# A nanobody against a WYL domain-containing protein

The surface this nanobody covers is mostly β-strand, with a few loop residues, and it mixes aromatic and aliphatic side chains with polar and acidic ones. It belongs to a WYL domain-containing protein from Bacillales, and the sequence here may be just one domain.

Target sequence: MKPYELHNMIIDDDFDGEEYVTADFTHENQIYSITFRKADLEIINTWIFQGDGTSLPANLPDYIIESIREDVKMSI

Starting nanobody: QLQLVESGGGLVQAGGSMRLSCAASGSISNYWFGWHRQAPGKQRELVAAILNGGTLYDDSVKGRFTISRDNTKNTVYLQMNSLKVEDTAVYYCARFGFGIHPETYWGQGTQVTVSS

A model of the two together, with the target as the first chain:
């Protein structure tokens, strides 16, 4: 099956009305968040949440990113 | 501005149980919430996290601690059972960033002391 577990997928917008899709998932016992621009599914940010409470840009393998992008595409 | 207030900490004998609460000033839906702890001289570490039906636990507490939430009270809980001296720390509640807002919000912490 997939190497991650998707926990949440939320569409929201910014002040100017551009829509974003945020997917929250776990992978290898770590918490990740990817936000895509809804219009073209380009990545806005990726985060990995550290044990000390900080968040850093995530370094995810392309095959995981593309699988999540497809999950997002199929859901919107 | 989101506020997180922890309560429920104190002194407990090893083998005992304790329940921590984290009251949020706003909705807790759609956000990862975590309990973290920091022992003297150590880095703060994630203990448990929750988002909707998903949970994640540090290996050192798995099977002993349970994170839960009550969305109607905007409150996140940490039930700690079979407590060990090594669990002694200040416990912090946190709400992780979301979407285009990566900021983590922290409570002030509550002391848990486990005596042998």

All structures and binding outcomes here come from computation rather than experiment. Numbering runs sequentially along each chain, without an antibody scheme. Each step changes the parent sequence, meaning the best binder so far, and only a predicted improvement replaces it.

## The CDR loops across the target's strands

Step 1 makes Trp32→Phe + Gly54→Arg + Gly99→Tyr. In CDR1, Trp32 lies against target His7, Asp24, Thr26 and Ile31. CDR2's Gly54 grazes target His7, and the backbone of CDR3's Gly99 hydrogen-bonds to target Asn45. The way I see it, the trio is a loss for predicted binding. The variant has no reliably modelled placement. A smaller ring may cover Trp32's broad patch poorly, but either enlarged glycine position could also be responsible.

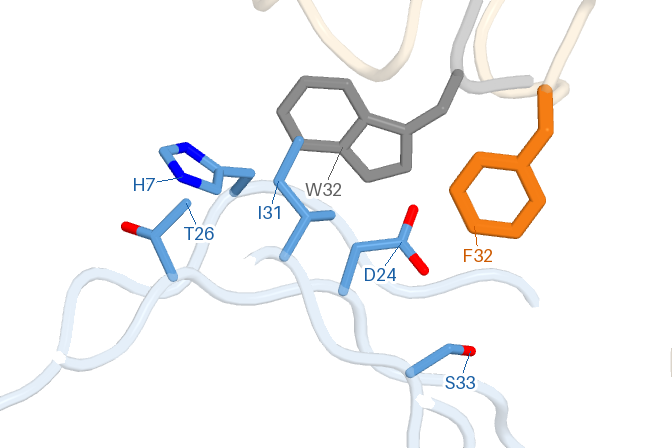
Trp32→Phe beside target His7, Asp24, Thr26 and Ile31, with the old side chain gray, the new one orange and target residues blue. Only one of the repeated predictions is pictured each time, with dashes for its possible hydrogen bonds; the discussion ignores those that don't recur across predictions.

Step 2 is Phe98→Asp + Gly99→Ser. Phe98 rests on target Ile10 and Thr22, while Gly99 bonds to target Asn45. One would expect this variant to bind about as tightly as the parent sequence. Ser99 adds hydrogen bonds to target Ser33, Thr35 and Trp47, but Asp98 keeps only target Thr22. The polar gains may offset the lost packing.

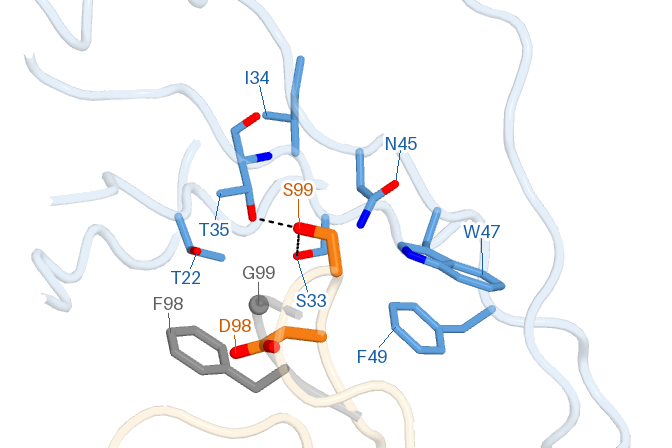
Phe98→Asp + Gly99→Ser near target Thr22, Ser33, Thr35 and Trp47, with the old binder superimposed on the new pose.

Step 3 combines Asn52→Tyr + Phe96→Asp + Gly97→Ile. Asn52 hydrogen-bonds to target Asn8, Phe96 sits against target Ile31 and Phe49, and Gly97 brushes that same phenylalanine. The prediction for these changes: a worse binder. No dependable complex emerges. A carboxylate facing a hydrophobic patch is a plausible cost, though its effect is not isolated.

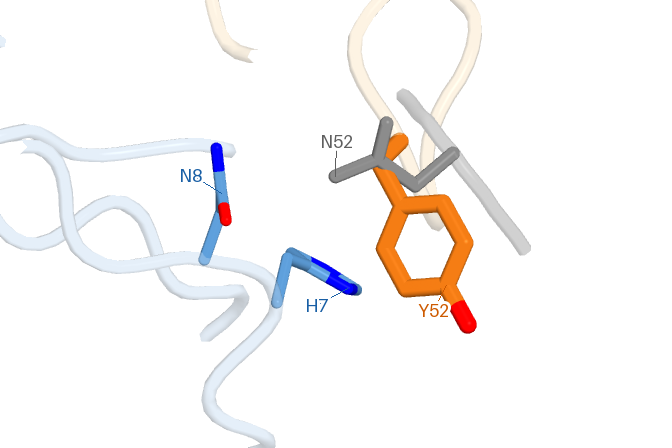
Asn52→Tyr beside target His7 and Asn8.

Step 4, Ile100→Thr, alters a residue that only skims target Thr35, Ile44 and Asn45. Note that this change is expected to leave the complex essentially as strong as before. Threonine skims the same residues and target Asp14, so there was probably little packing to lose.

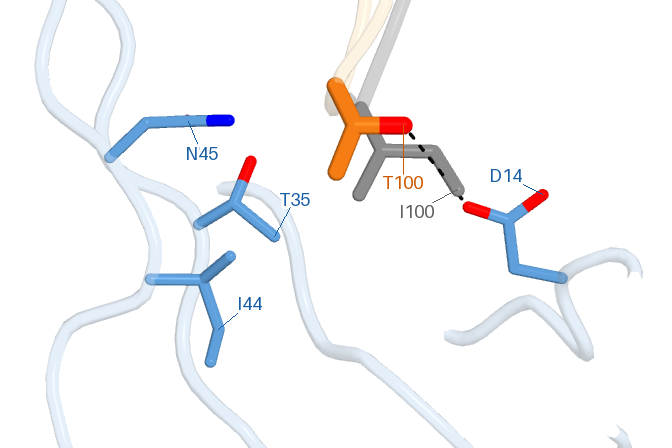
Ile100→Thr near target Asp14, Thr35, Ile44 and Asn45.

Step 5 is Asn52→His + Leu56→Tyr + Ile100→Thr. Asn52 bonds to target Asn8, Leu56 lies along target Asn29, Gln30 and Ile31, and Ile100 makes only glancing contacts. I read the combination as a predicted loss for binding, with the binder's placement uncertain. Since Thr100 alone is neutral, suspicion falls on the CDR2 changes.

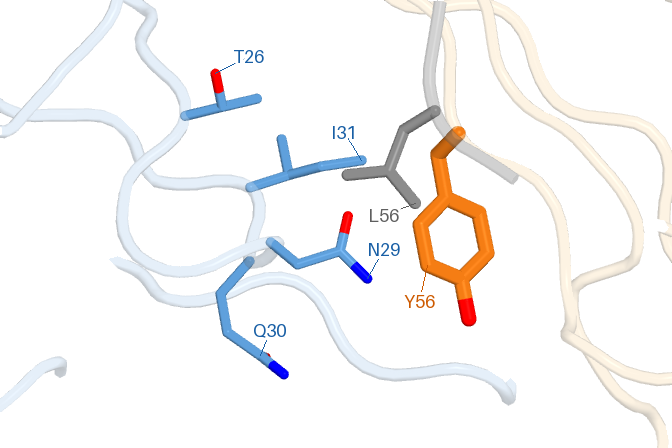
Leu56→Tyr beside target Thr26, Asn29, Gln30 and Ile31.

Step 6 makes Gly54→Leu + Phe96→Gln + Gly99→Ala. Gly54 is near target His7, Phe96 covers target Ile31 and Phe49, and Gly99 bonds to target Asn45. One would expect weaker binding than with the parent sequence. There are no trustworthy new contacts to examine, but as in step 3, a polar residue at position 96 may suit its hydrophobic partners poorly.

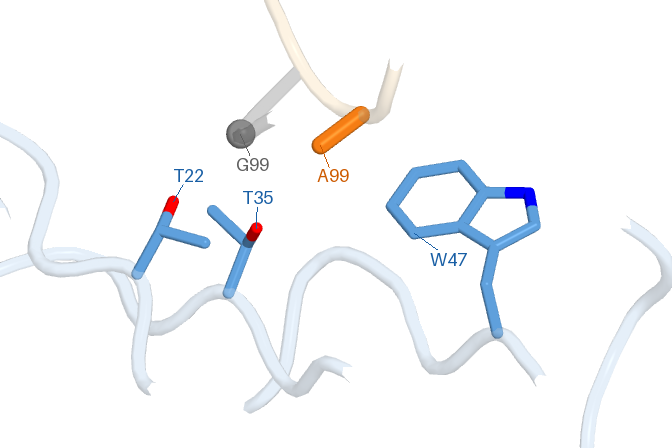
Gly99→Ala near target Thr22, Thr35 and Trp47.

Step 7 pairs Phe96→Met + Pro102→Leu. Phe96 meets target Ile31 and Phe49, while Pro102 leans on target Trp47 and bonds through its backbone to target Ser55. The forecast for this pair: no real change in binding. Met96 retains target Phe49, and Leu102 has no lasting contact. Binder His36 now reaches target Phe49, and binder Phe98 reaches target Ile31 and Ser33, which may compensate.

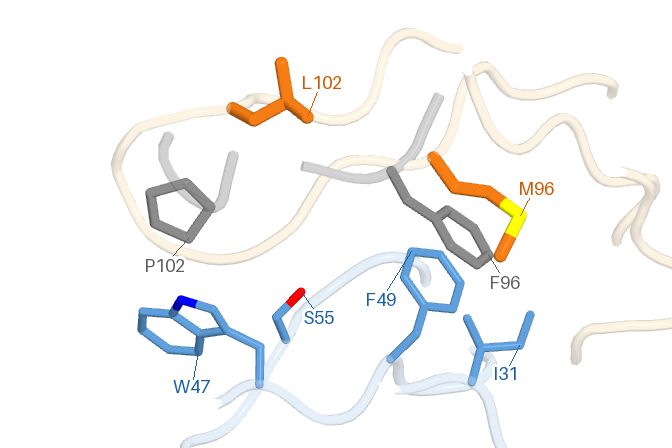
Phe96→Met + Pro102→Leu with target Ile31, Trp47, Phe49 and Ser55.

## The target surface from His7 to Asp14

Step 8, still from the starting sequence, is Leu51→Ile + Gly99→Arg. Leu51 touches target His7, Asn8 and Asp24, and Gly99 offers its backbone bond to target Asn45. Note that the pair is expected to strengthen the complex greatly, and both changes are carried forward.

Ile51 keeps leucine's partners. Arg99 forms a salt bridge with target Asp12 and backbone hydrogen bonds to target Thr22 and Thr35. Next door, binder Ile100 gains packing against target Tyr20 and a backbone bond to target Asn45, although binder Phe98 leaves target Ile10 and Thr22. The charge pair is the likeliest explanation, since arginine's long, positive side chain can reach a carboxylate that glycine cannot, but neither change is tested alone.

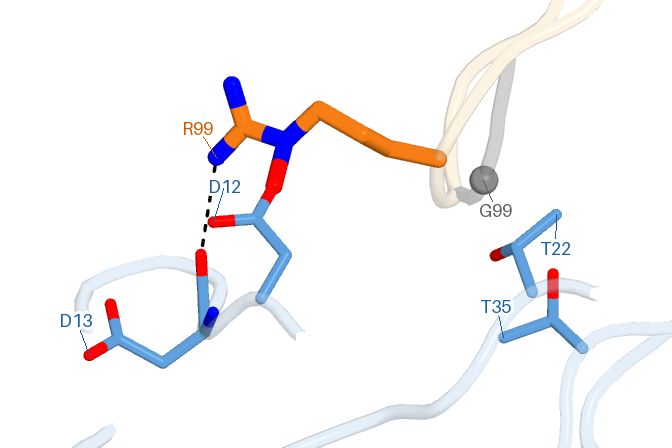
Gly99→Arg with target Asp12, Asp13, Thr22 and Thr35.

Step 9 is Asn30→Tyr. In the new parent sequence, Asn30 hydrogen-bonds to target Asn8 and rests on target Ile10. As I see it, this is a large loss for predicted binding. Tyrosine keeps the packing but drops the hydrogen bond, and binder Ile100 loses its hold on target Tyr20 and Asn45. Despite some new contacts elsewhere, the bulky ring may shift the binder into a poorer fit.

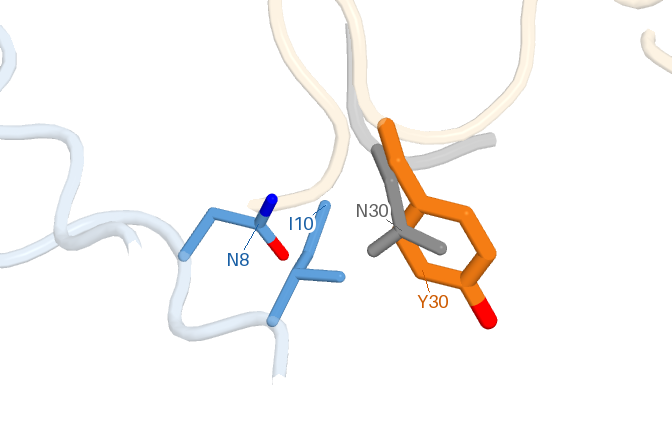
Asn30→Tyr beside target Asn8 and Ile10.

Step 10 makes Asn52→Asp + Arg99→Gly. Asn52 bonds to target Asn8, and Arg99 engages target Asp12, Thr22 and Thr35. One would expect this variant to bind far more weakly than the parent sequence. Asp52 hardly reaches target Asn8, and Gly99 returns to target Asn45, with the salt bridge gone. This supports a role for arginine, though adding a negative charge near an acidic surface may also hurt.

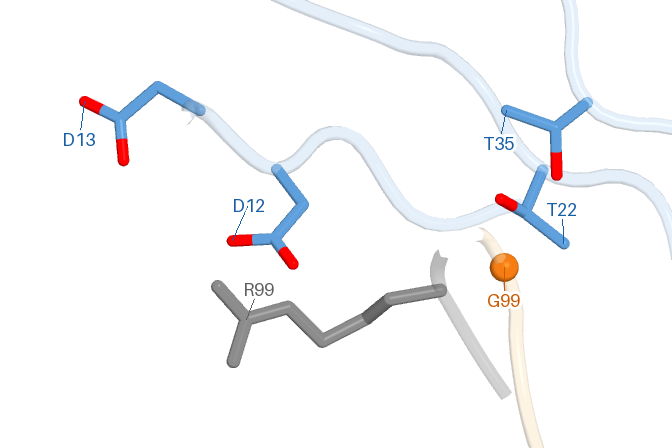
Arg99→Gly with target Asp12, Asp13, Thr22 and Thr35.

Step 11 combines Ile51→His + Gly97→Ile + Pro102→Leu. Ile51 contacts target His7, Asn8 and Asp24, Gly97 grazes target Phe49, and Pro102 lies on target Trp47 and Phe49. The computed verdict: a much worse binder. No convincing arrangement is found. Histidine may fit badly where aliphatic side chains sit comfortably, but the CDR3 changes cannot be excluded.

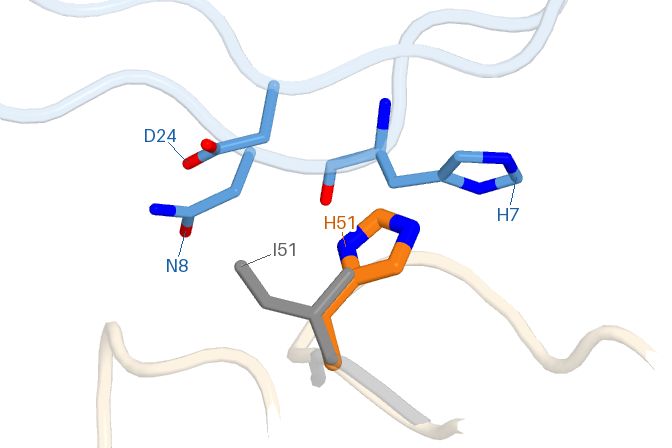
Ile51→His near target His7, Asn8 and Asp24, with the variant superimposed on the earlier design's pose.

Step 12 is Ile51→Arg + Phe96→Tyr, at the residues facing target His7, Asn8 and Asp24, and target Ile31 and Phe49, respectively. Note that this pair is expected to weaken the complex severely. Its geometry is unresolved. Both changes add size and polarity at packed positions, so either could disturb the fit.

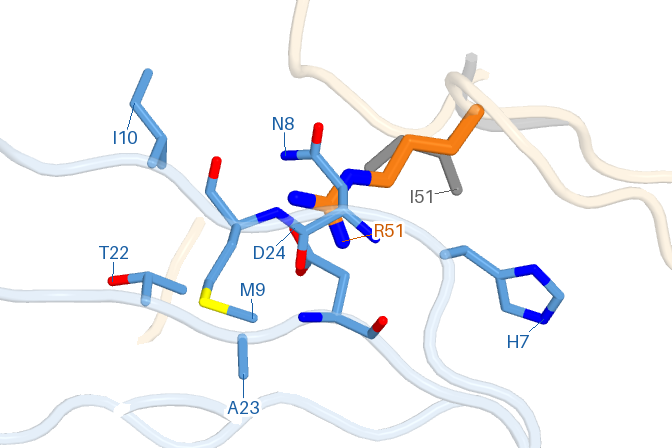
Ile51→Arg near target His7, Asn8, Ile10 and Asp24, with the variant overlaid on the earlier design's pose.

## Around target Ile31, Trp47 and Phe49

Step 13 makes Leu56→Tyr + His101→Tyr. Leu56 now touches target Thr26, Asn29 and Gln30, and His101 hydrogen-bonds to target Asp14. To my eye, the pair is a non-event for predicted binding. Tyr56 settles against target Asn29 and Ile31, while Tyr101 finds no stable partner. New packing of binder His36 and Leu46 against target Phe49 may balance the losses.

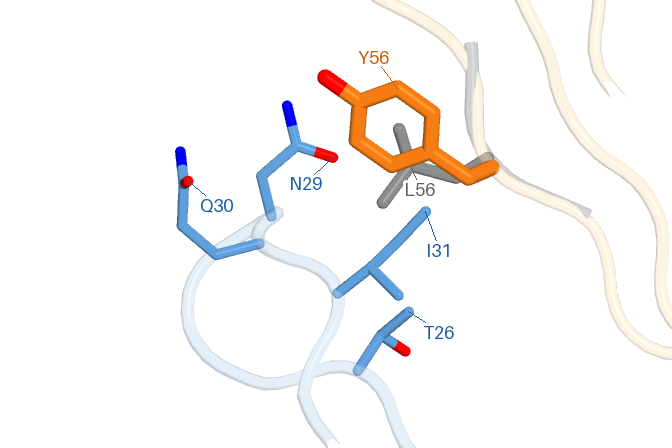
Leu56→Tyr with target Thr26, Asn29, Gln30 and Ile31.

Step 14, Pro102→Val, replaces the ring lying on target Trp47 and Phe49. One would expect the variant to bind about as tightly as the parent sequence. Valine makes no persistent contact, which suggests, along with step 7, that proline's packing is dispensable.

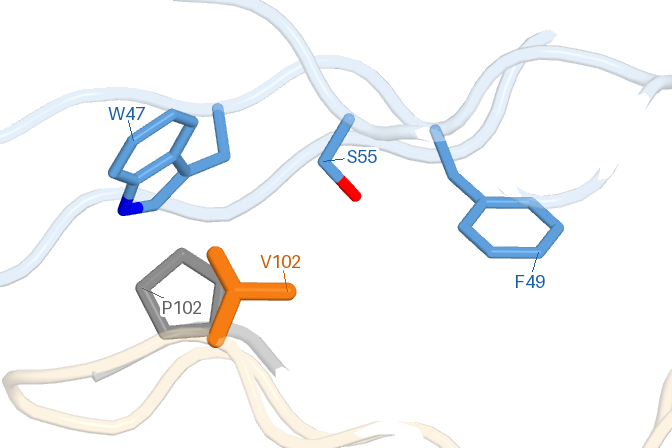
Pro102→Val beside target Trp47, Phe49 and Ser55.

Step 15 is Gly97→Val, at a residue that just brushes target Phe49. The prediction: a better binder, so Val97 joins the parent sequence. Valine itself has no lasting target contact. Elsewhere, binder Trp32 gains a hydrogen bond to target Asp24, binder His36 meets target Phe49, and the backbone of binder Tyr57 bonds to target Asn29, while bonds to target Asn8 and Gly51 disappear. The benefit is probably indirect, as a β-branched residue restricts a backbone that glycine leaves flexible. Isoleucine is also β-branched, but accompanying changes obscure its effect in steps 3 and 11.

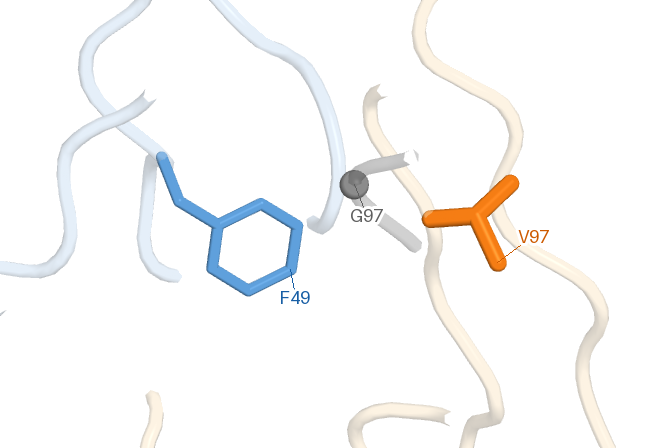
Gly97→Val near target Phe49.

## CDR2 beside target His7, and the neighbouring loops

Step 16 makes Gly54→Ser, where glycine lightly touches target His7. Note that this change is expected to weaken the complex. Serine packs against that histidine and hydrogen-bonds to it, while binder Leu56 loses target Gln30. A new hydrogen bond need not be a net gain, and this one may not repay the cost of displacing water or adjusting the loop.

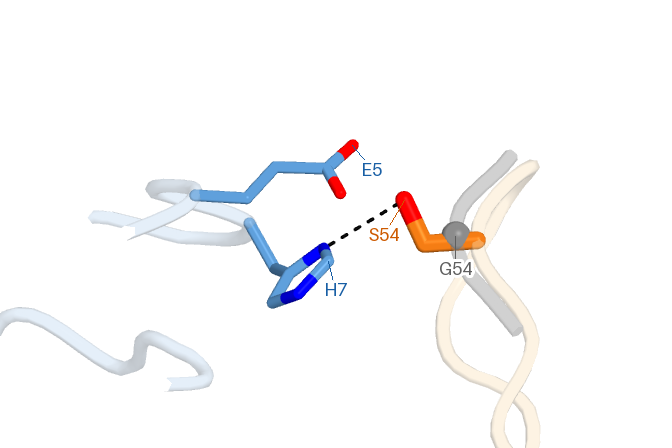
Gly54→Ser beside target Glu5 and His7.

Step 17 combines Tyr31→Ser + Gly54→Ser + Phe96→Met. Binder Tyr31 has no regular target partner, Gly54 grazes target His7, and Phe96 covers target Ile31 and Phe49. The way I see it, this is a large gain for predicted binding, and all three changes are kept.

Ser31 still makes no sustained contact, Ser54 now bonds to target Glu5, and Met96 holds target Phe49. Binder Asn30 gains a backbone bond to target Asn8, and binder Trp32 and Arg99 add packing on target Thr26 and Ile10, respectively. Ser54 alone is unfavorable and Met96 appears earlier in a neutral pair, so the changes may cooperate in reseating the loops, or removing Tyr31 may matter indirectly.

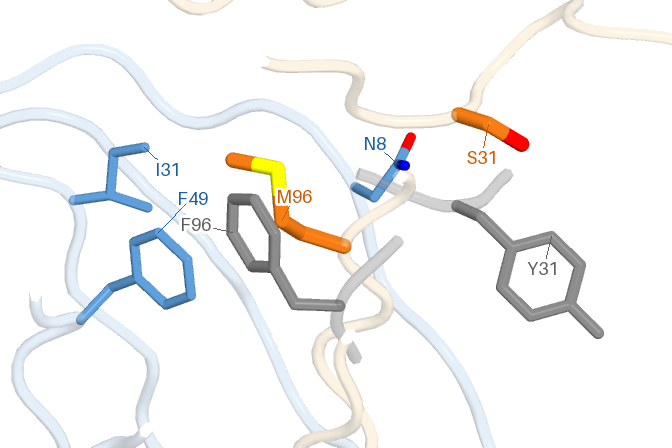
Tyr31→Ser + Phe96→Met with target Asn8, Ile31 and Phe49.

Step 18 is Ser54→Val + Arg99→His. Ser54 bonds to target Glu5, while Arg99 lies on target Ile10 and pairs with target Asp12. One would expect weaker binding than with the parent sequence. Val54 rests on target His7, and His99 keeps only target Ile10. Valine lacks a hydroxyl and histidine is shorter than arginine and mostly uncharged, so the missing hydrogen bond and salt bridge are both likely costs.

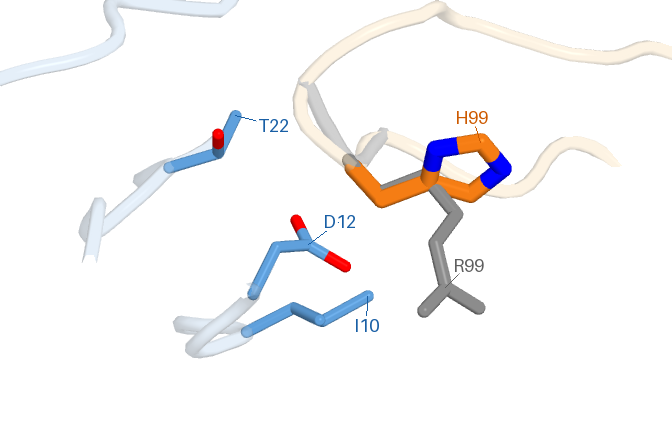
Arg99→His near target Ile10, Asp12 and Thr22.

## The interface as a whole

The best design comes from step 17 and carries Tyr31→Ser + Leu51→Ile + Gly54→Ser + Phe96→Met + Gly97→Val + Gly99→Arg. It is predicted to bind far better than the starting nanobody, with a confidently modelled interface.

Final nanobody: QLQLVESGGGLVQAGGSMRLSCAASGSISNSWFGWHRQAPGKQRELVAAIINGSTLYDDSVKGRFTISRDNTKNTVYLQMNSLKVEDTAVYYCARMVFRIHPETYWGQGTQVTVSS

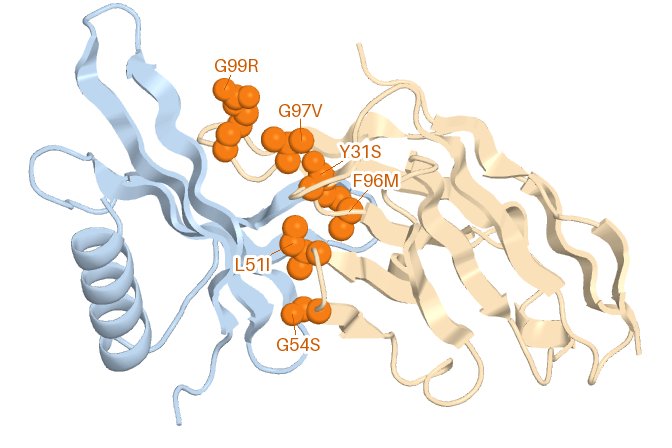
The final complex, with the target pale blue, the binder pale orange and side chains that differ from the start as orange spheres.

The predictions favor a binder that combines hydrophobic packing with partners for the target's acidic residues. That means arginine at 99 for target Asp12, and tryptophan at 32 to span target His7, Thr26 and Ile31 while bonding to target Asp24. Serine at 54 can reach target Glu5, but is favored only in the company of Ser31 and Met96.

For packing, they favor an aliphatic residue at 51 against target His7, methionine or phenylalanine at 96 against target Phe49, and valine at 97, apparently for loop shape. Binder Phe98 and Ile100 extend the contact across the strands, and framework His36 and Trp106 cover the target's Gly51 to Gly53 stretch. Binder positions 56, 101 and 102 look more tolerant.

They argue against tyrosine in place of Asn30 and against giving up Arg99. More tentatively, because these changes always come in combinations, they also disfavor replacing Trp32 or Asn52 and putting polar or charged side chains at 51 or 96.